Mutating a nanobody against a transposase helix-turn-helix protein

The surface this nanobody covers runs along a helix where acidic side chains flank alanines and a leucine, and extends onto a neighboring patch built around a tryptophan and an aspartate. It belongs to a transposase IS30-like HTH domain-containing protein from Actinomycetes. Every complex here is a computer model, and every binding outcome is a prediction drawn from such models.

Target: MPKTIPRGAHLHGLKEAAAVVGMTPQGFIKAGTPEPDVWINDTRGWTTETLHEWQRTRPRGRRTLTDELRARILAMHEEGRSIAETAAACQVSKSTVARVRADARA

Starting nanobody: QVQLQESGGGLVQAGGSLRLSCAGSGRSLSEYPTAWFRQAPGKEREFVSSIGRRGRFTVYRDSVKGRFTIARDNAANAVYLQMNSLKPEDTAVYYCAALPRGGYFGYWGQGTQVTVSS

Backbone model:
């Protein structure tokens, strides 16, 4: 479900959001950005609140493999993304990515 | 901006079937991997099934495997969920969602109610 955004909330695009959390845009992407508060024509937008909460609590370990995460892994596979790139973006091991891709062929 | 509209929900007896449709507008739904989620009252939203942009990769939650089939028709700008052998525990509002760049489902429909009576 889409989040309710307070009236008048400032939304940061990728470059500005990275600056809010003290990162380069590339570093922000590699860290596995927080879920955007909004999407406008596939452009991601984050509130300052979301960015600051993520900065305090951002995940640093592996995520538990859920069916939703499997769907994300397979979407990246269909786009031709490498196992290494997919593992970083989804915050799972390379072996998990490989296993999910192999299972989908079966 | 893609807009999603679900249809096909309704009341059905256990063991029955329904076909849900997700129609895209504003942009082609073929640009997005698409998924069905569901939410029963008082419960968290849960993933049901997904299909890749080209229809080659599908994912199903374990509890619906063999009963539900996701399919897409890019010419019709639509994604479908065929639900067979329905059980009371399948009762929920079903949402269609699209996956834009960045790996999060960001576009959502308004939902369609499915009610399975015993």
């Amino acid at each position: 479900m889409p989040k309710t955004i307070p009236r008048g909330a400032h939304l940061h695009g990728l470059k500005e959001a990275a600056a809010v959390v003290g990162m380069t845009p590339q570093g922000f992407i590699k860290a596995g950005t927080p879920e955007p508060d909004v999407w406008i024509n596939d452009t991601r937008g984050w509130t300052t609140e979301t960015l600051h909460e993520w900065q305090r609590t951002r995940p640093r370990g592996r995520r538990t493999l859920t069916d939703e995460l499997r769907a994300r892994i397979l979407a990246m596979h269909e786009e031709g993304r490498s196992i290494a790139e997919t593992a970083a973006a989804c915050q799972v091991s390379k072996s998990t990515v490989a296993r999910v891709r192999a299972d989908a062929r079966a | 901006q893609v807009q999603l509209q679900e249809s096909g929900g309704g009341l059905v007896q256990a063991g029955g079937s329904l076909r849900l449709s997700c129609a895209g507008s504003g942009r082609s739904l073929s640009e997005y991997p698409t998924a069905w989620f569901r939410q029963a009252p008082g419960k968290e939203r849960e993933f049901v099934s997904s299909i890749g942009r080209r229809g080659r990769f599908t994912v199903y939650r374990d509890s619906v495997k063999g009963r539900f089939t996701i399919a897409r028709d890019n010419a019709a700008n639509a994604v479908y969920l065929q639900m067979n052998s329905l059980k009371p525990e399948d009762t929920a509002v079903y949402y269609c969602a699209a996956l834009p760049r960045g790996g999060y489902f960001g576009y959502w429909g308004q939902g369609t109610q499915v009610t399975v009576s015993s």

Numbering is sequential along each chain, with no antibody scheme. At the start, the binder's framework residues F37 and F47 and its CDR2 loop lie along the target helix from D67 to E78, while CDR1 and CDR3 reach the target's W39 and D42. Each variant is compared with the parent sequence, the best design up to that point.

The first variant is F105S, in CDR3, where the phenylalanine packs against the target's E68. It comes out behind in the prediction. The model cannot place this variant with confidence, so any explanation is tentative, but serine offers little to replace a broad ring.

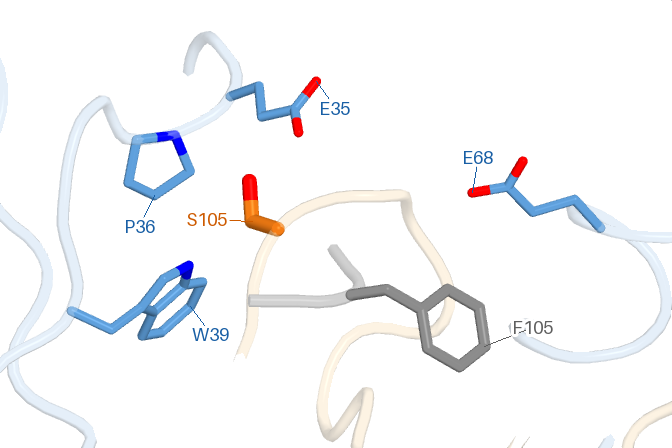
F105S overlaid on the parent's pose near target E35, P36, W39 and E68, with the old side chain gray, the new one orange and target residues blue. Each close-up shows one of several predicted models, with close polar atoms joined by dashes; the discussion ignores those that don't recur across predictions.

R53S changes a CDR2 arginine that hydrogen-bonds to the target's E78 through its backbone. The mutation is predicted to improve binding and joins the parent sequence. Serine only grazes E78 and E79, but the binder's G55 and R56 gain backbone hydrogen bonds to E78, and its P33 meets E79. A smaller residue probably lets the loop settle around the helix end.

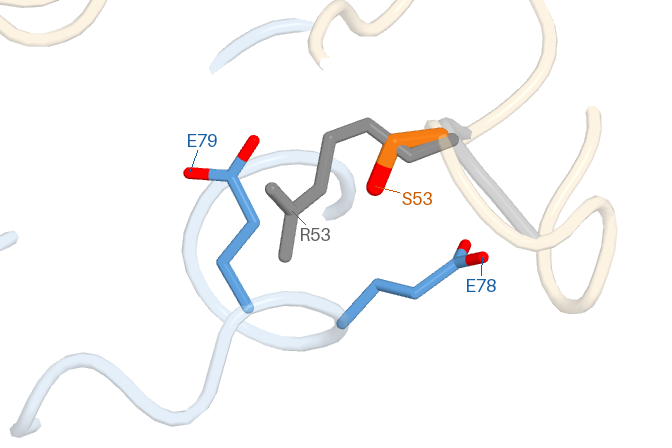
R53S beside target E78 and E79.

Y104G alters a CDR3 tyrosine that hydrogen-bonds to the backbone of the target's T33 and rests on P34, E35, P36 and R72. The result is a large predicted loss. Glycine barely reaches R72, and the binder's G103 loses its backbone bond to that residue. Removing the ring likely leaves a gap and loosens the loop.

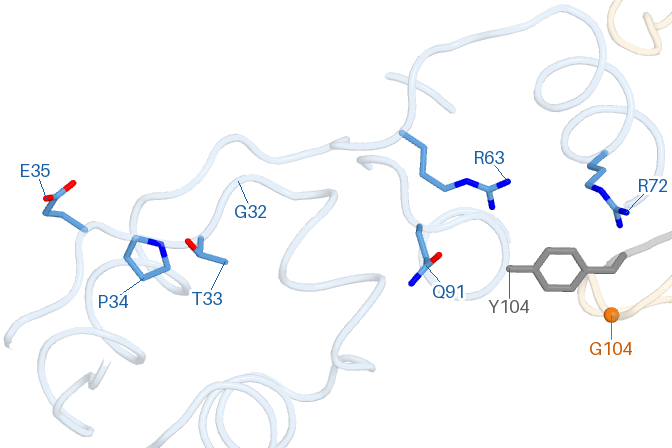
Y104G with target T33, P34, E35 and R72.

In CDR2, F57S replaces a ring lying against the target's L74, H77, E78 and A104, with a backbone bond to E78. The predicted effect is negative. Serine keeps that bond and adds another to E78, which apparently cannot repay the lost packing. Elsewhere, hydrogen bonds from the binder's Q1 and Y32 and a salt bridge from R27, all to the target's N41 or D42, disappear.

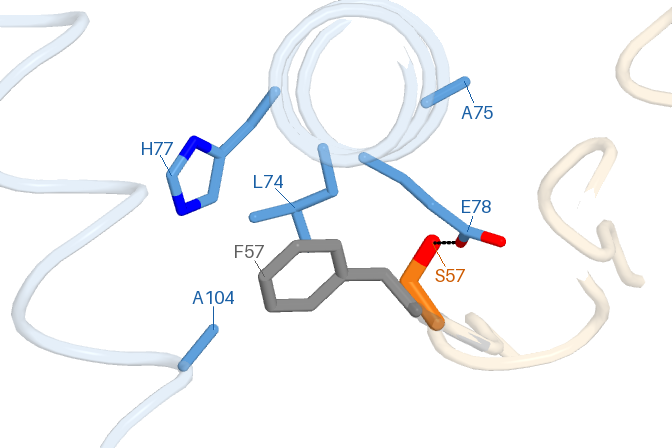
F57S among target L74, H77, E78 and A104.

R101T takes out a CDR3 arginine that packs against the target's R81, bringing like charges together. This variant comes out behind in the prediction. Threonine scarcely touches R81, and the same N41 and D42 bonds go. Relieving the repulsion brings no net benefit, perhaps because a branched side chain suits this loop poorly.

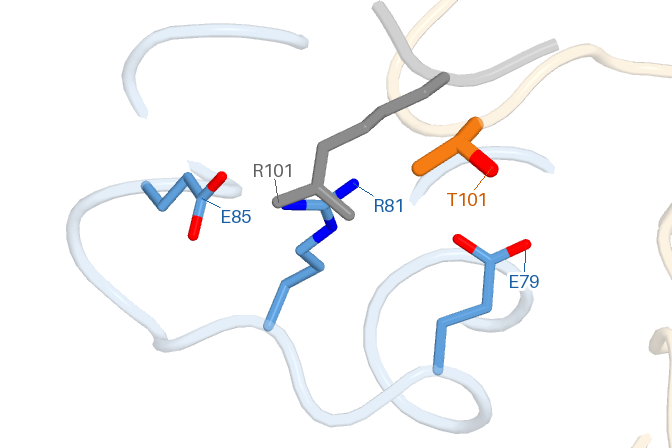
R101T near target E79, R81 and E85.

Next is R56I, at a CDR2 position that packs on the target's E78 and bonds to it through the backbone. Predicted binding is about the same, and the parent stays. Isoleucine preserves both interactions, so the positive charge seems dispensable. The Q1, R27 and Y32 bonds vanish here too, making their loss a weak explanation for any outcome.

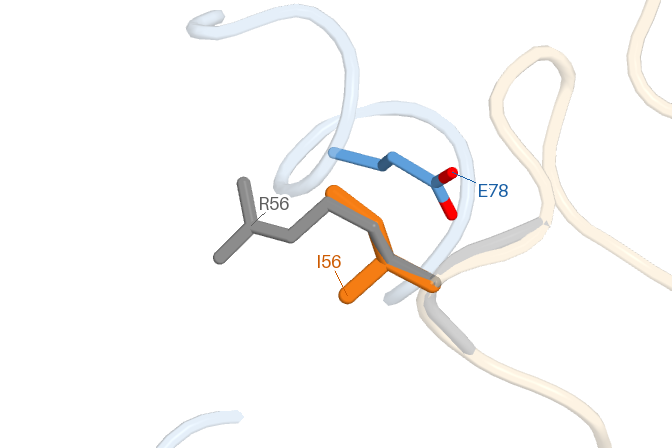
R56I beside target E78, with the parent overlaid on the new pose.

F105K puts lysine in place of the ring resting on the target's E68. It is predicted to impair binding severely. Lysine might seem a natural partner for glutamate, yet it finds no stable contact, and the binder shifts. The position appears to need a flat packing surface more than an opposite charge.

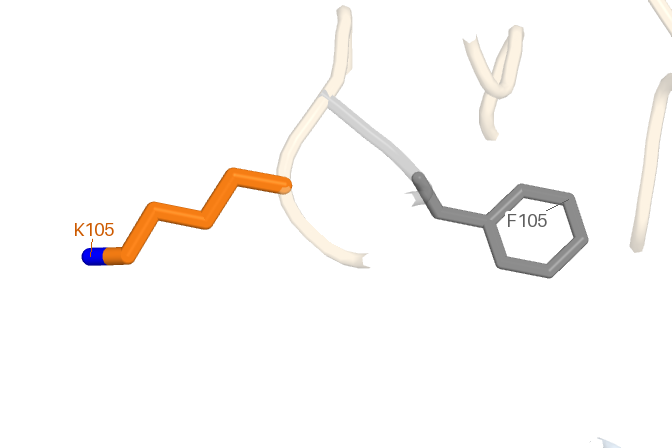
F105K, with the parent overlaid on the new pose and no target residue near enough to draw.

R56A shortens the arginine whose backbone bond and packing involve the target's E78. The outcome is a predicted loss. Alanine retains both interactions, so the contacts do not explain it. Since isoleucine is tolerated, some bulk may help support the loop.

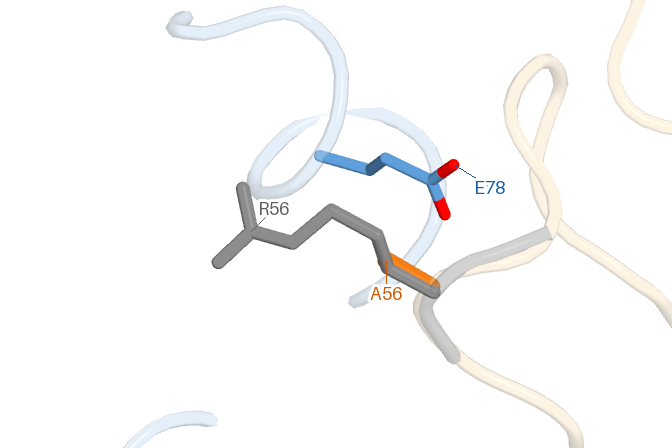
R56A beside target E78.

In CDR1, Y32D replaces a tyrosine that packs against the target's D42 and hydrogen-bonds to it. The variant comes out far behind in the prediction. Aspartate makes no lasting contact, and the binder's P33 leaves E79. Placing a negative charge near D42 plausibly adds repulsion to the cost of losing the ring.

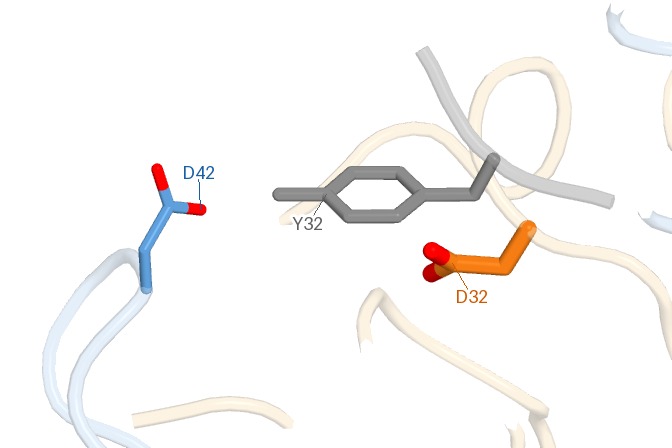
Y32D with target D42.

Y104L returns to the tyrosine that spans the target's T33 to P36 and touches R72. The predicted effect is negative, though less so than with glycine. Leucine still packs on R72 but loses the rest. Hydrophobic bulk seems to do part of the job, without tyrosine's reach or hydroxyl.

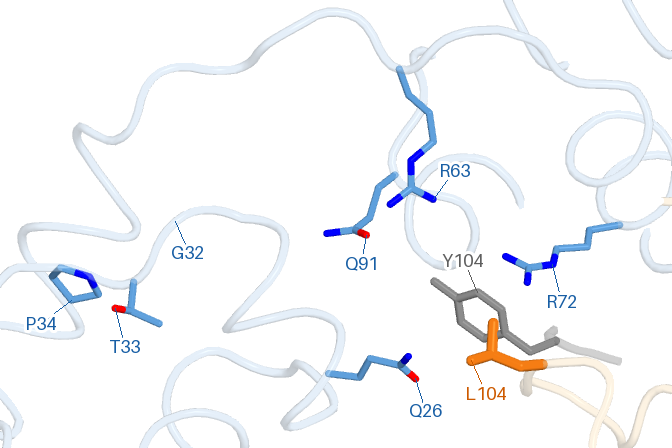
Y104L with target T33, P34 and R72.

S50W enlarges a CDR2 serine that only brushes the target's A71. A large predicted loss follows. Tryptophan does pack against A71, L74 and A75, and the binder's S53 gains hydrogen bonds to E78. Those contacts do not account for the result; the ring may be too large to let the rest of the binder seat well.

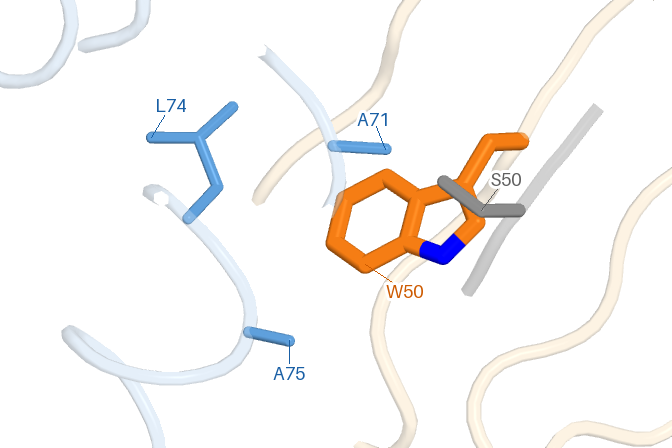
S50W facing target A71, L74 and A75.

Y107Q changes a CDR3 tyrosine that lies on the target's W39 and hydrogen-bonds to both the side chain and backbone of D42. It is predicted to impair binding. Glutamine holds no consistent contact and the pose moves, suggesting that a flexible amide cannot stand in for ring packing on tryptophan.

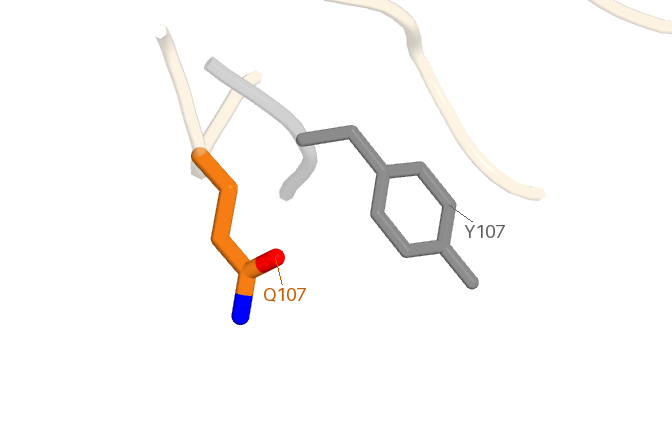
Y107Q, with the parent overlaid on the new pose and no target residue near enough to draw.

F105W swaps the ring on the target's E68 for a larger one. This is a predicted gain, and the parent sequence now carries both R53S and F105W. Tryptophan keeps the packing, hydrogen-bonds to E68 and extends to R72. Its broad face and ring NH probably suit these long, charged side chains. The gain comes even though the Q1, R27 and Y32 bonds are lost and the binder's D62 moves near the like-charged D67.

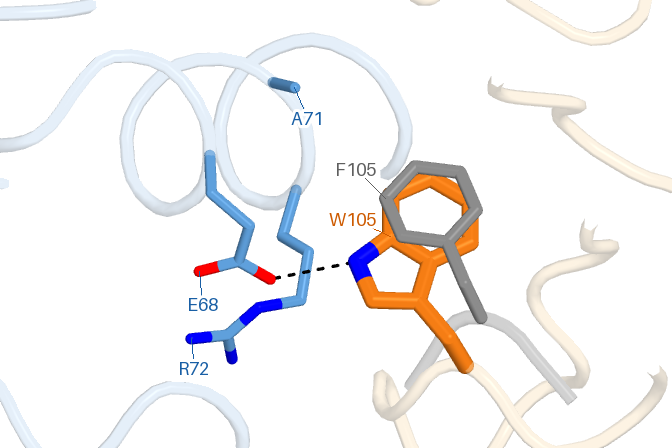
F105W with target E68, A71 and R72.

G55A adds a methyl group to a CDR2 glycine whose backbone bonds to the target's E78. The prediction is essentially unchanged, so glycine stays. The bond survives, as is reasonable for an interaction that needs no side chain.

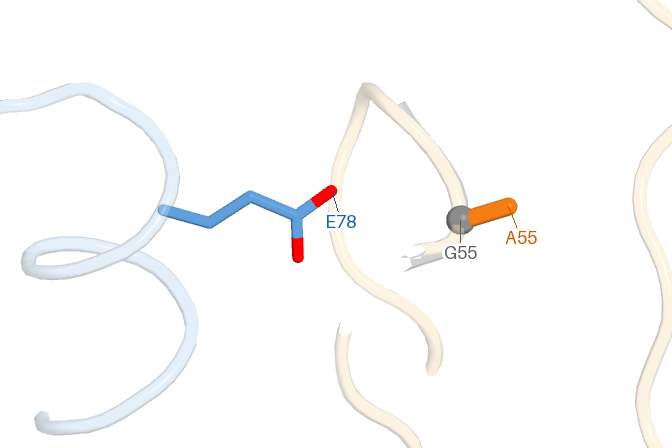
G55A beside target E78, with the parent overlaid on the new pose.

G102R introduces a long, charged side chain at a CDR3 position that hardly touches the target's A89. It comes out level in the prediction and is not kept. Arginine packs on the target's D42, forms a salt bridge with it and bonds to the backbone of N41. Exposure to water and the cost of ordering a flexible side chain may cancel the benefit.

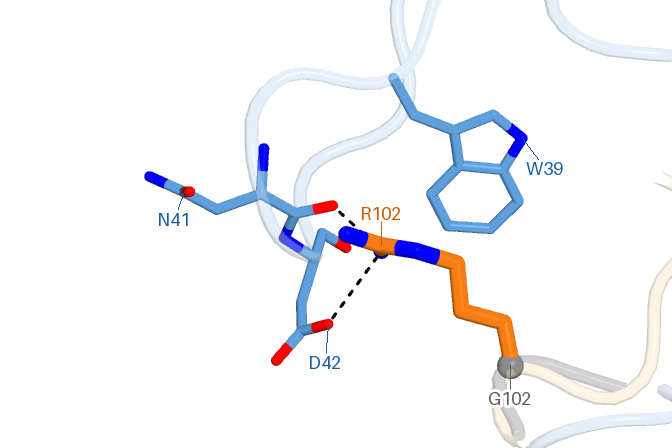
G102R with target W39, N41 and D42.

F57W enlarges the ring seated among the target's L74, H77, E78 and A104. The predicted effect is negative. The binder shifts, picking up contacts elsewhere with the target's M1, W39 and D42, while tryptophan keeps only L74. With serine also behind, this site seems sized for phenylalanine.

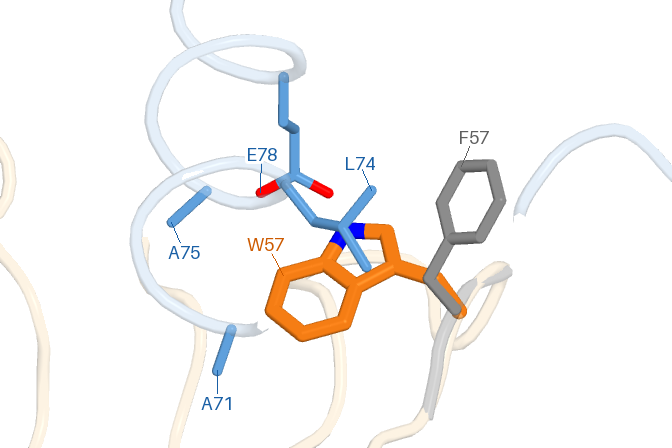
F57W near target A71, L74, A75 and E78, with the parent overlaid on the new pose.

S53F places a ring where serine lightly touches the target's E78 and E79. The variant falls far behind in the prediction. Phenylalanine packs on both and makes a backbone bond to E78, but the pose changes and the binder's P33, R54 and R56 lose contacts with those glutamates. As with arginine, bulk here probably crowds the loop.

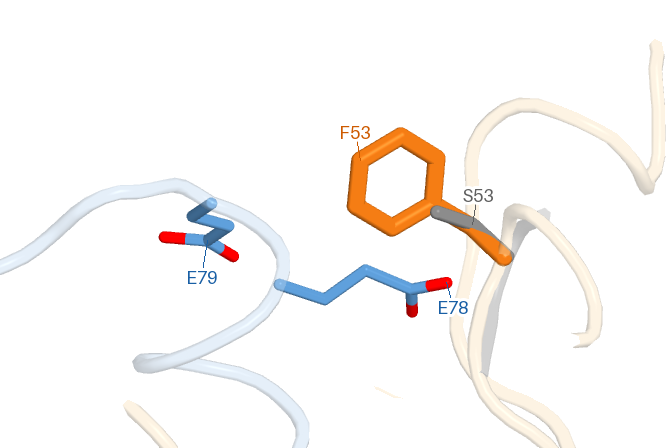
S53F beside target E78 and E79, with the parent overlaid on the new pose.

R101A trims the arginine that, in the current parent, bonds to the target's R81 through its backbone. The predicted effect is neutral, and the parent stays. Alanine keeps the bond, and the binder's S53 gains one to E79. The long side chain therefore seems unnecessary here; the contacts do not settle why threonine, in an earlier parent, fared worse.

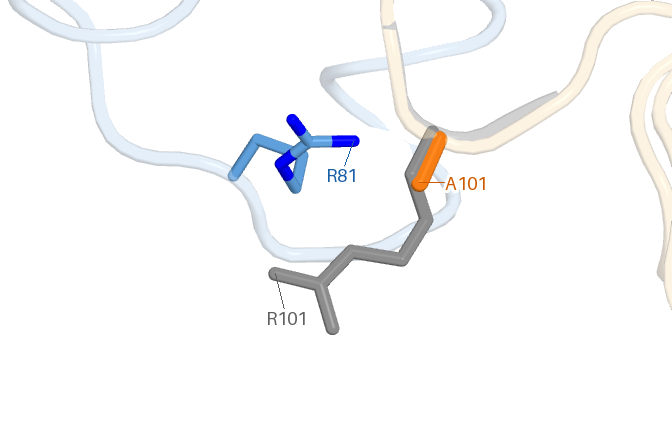
R101A beside target R81, with the parent overlaid on the new pose.

The best design overall carries R53S and F105W. It comes out far ahead of the start in the prediction, with a moderately confident modeled interface.

Final nanobody: QVQLQESGGGLVQAGGSLRLSCAGSGRSLSEYPTAWFRQAPGKEREFVSSIGSRGRFTVYRDSVKGRFTIARDNAANAVYLQMNSLKPEDTAVYYCAALPRGGYWGYWGQGTQVTVSS

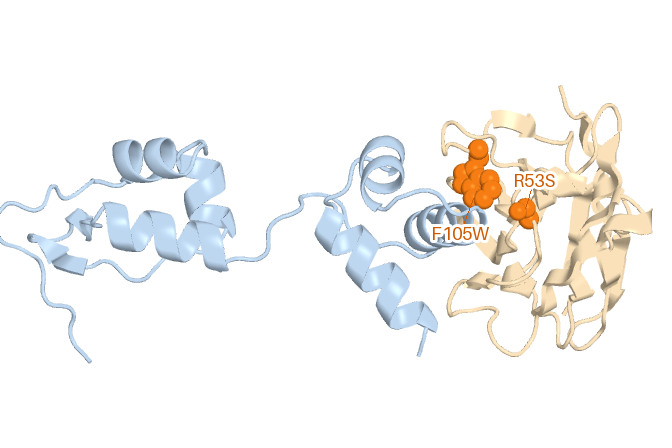
The final complex, with the target pale blue, the binder pale orange and the mutated side chains as orange spheres.

The predictions favor a binder that grips the target helix from D67 to E79. At one end, F37, F47 and V59 supply hydrophobic packing, and position 105 does best with tryptophan against the target's E68 and R72. At the other, the backbone of binder residues 54 to 57 holds E78, with phenylalanine at 57, a small residue at 53 and something larger than alanine at 56. The backbones of binder residues 101 and 103 bond to the target's R81 and R72.

The tyrosines at binder positions 32, 104 and 107 are worth keeping, since every replacement tried is a predicted loss, although none is among the final model's main contacts. The predictions argue against bulky rings at 50 and 53, serine or tryptophan at 57, serine or lysine at 105, threonine at 101 and an acid at 32. Despite its many charges, this surface appears to reward fitted shapes and backbone hydrogen bonds more than added charge pairs.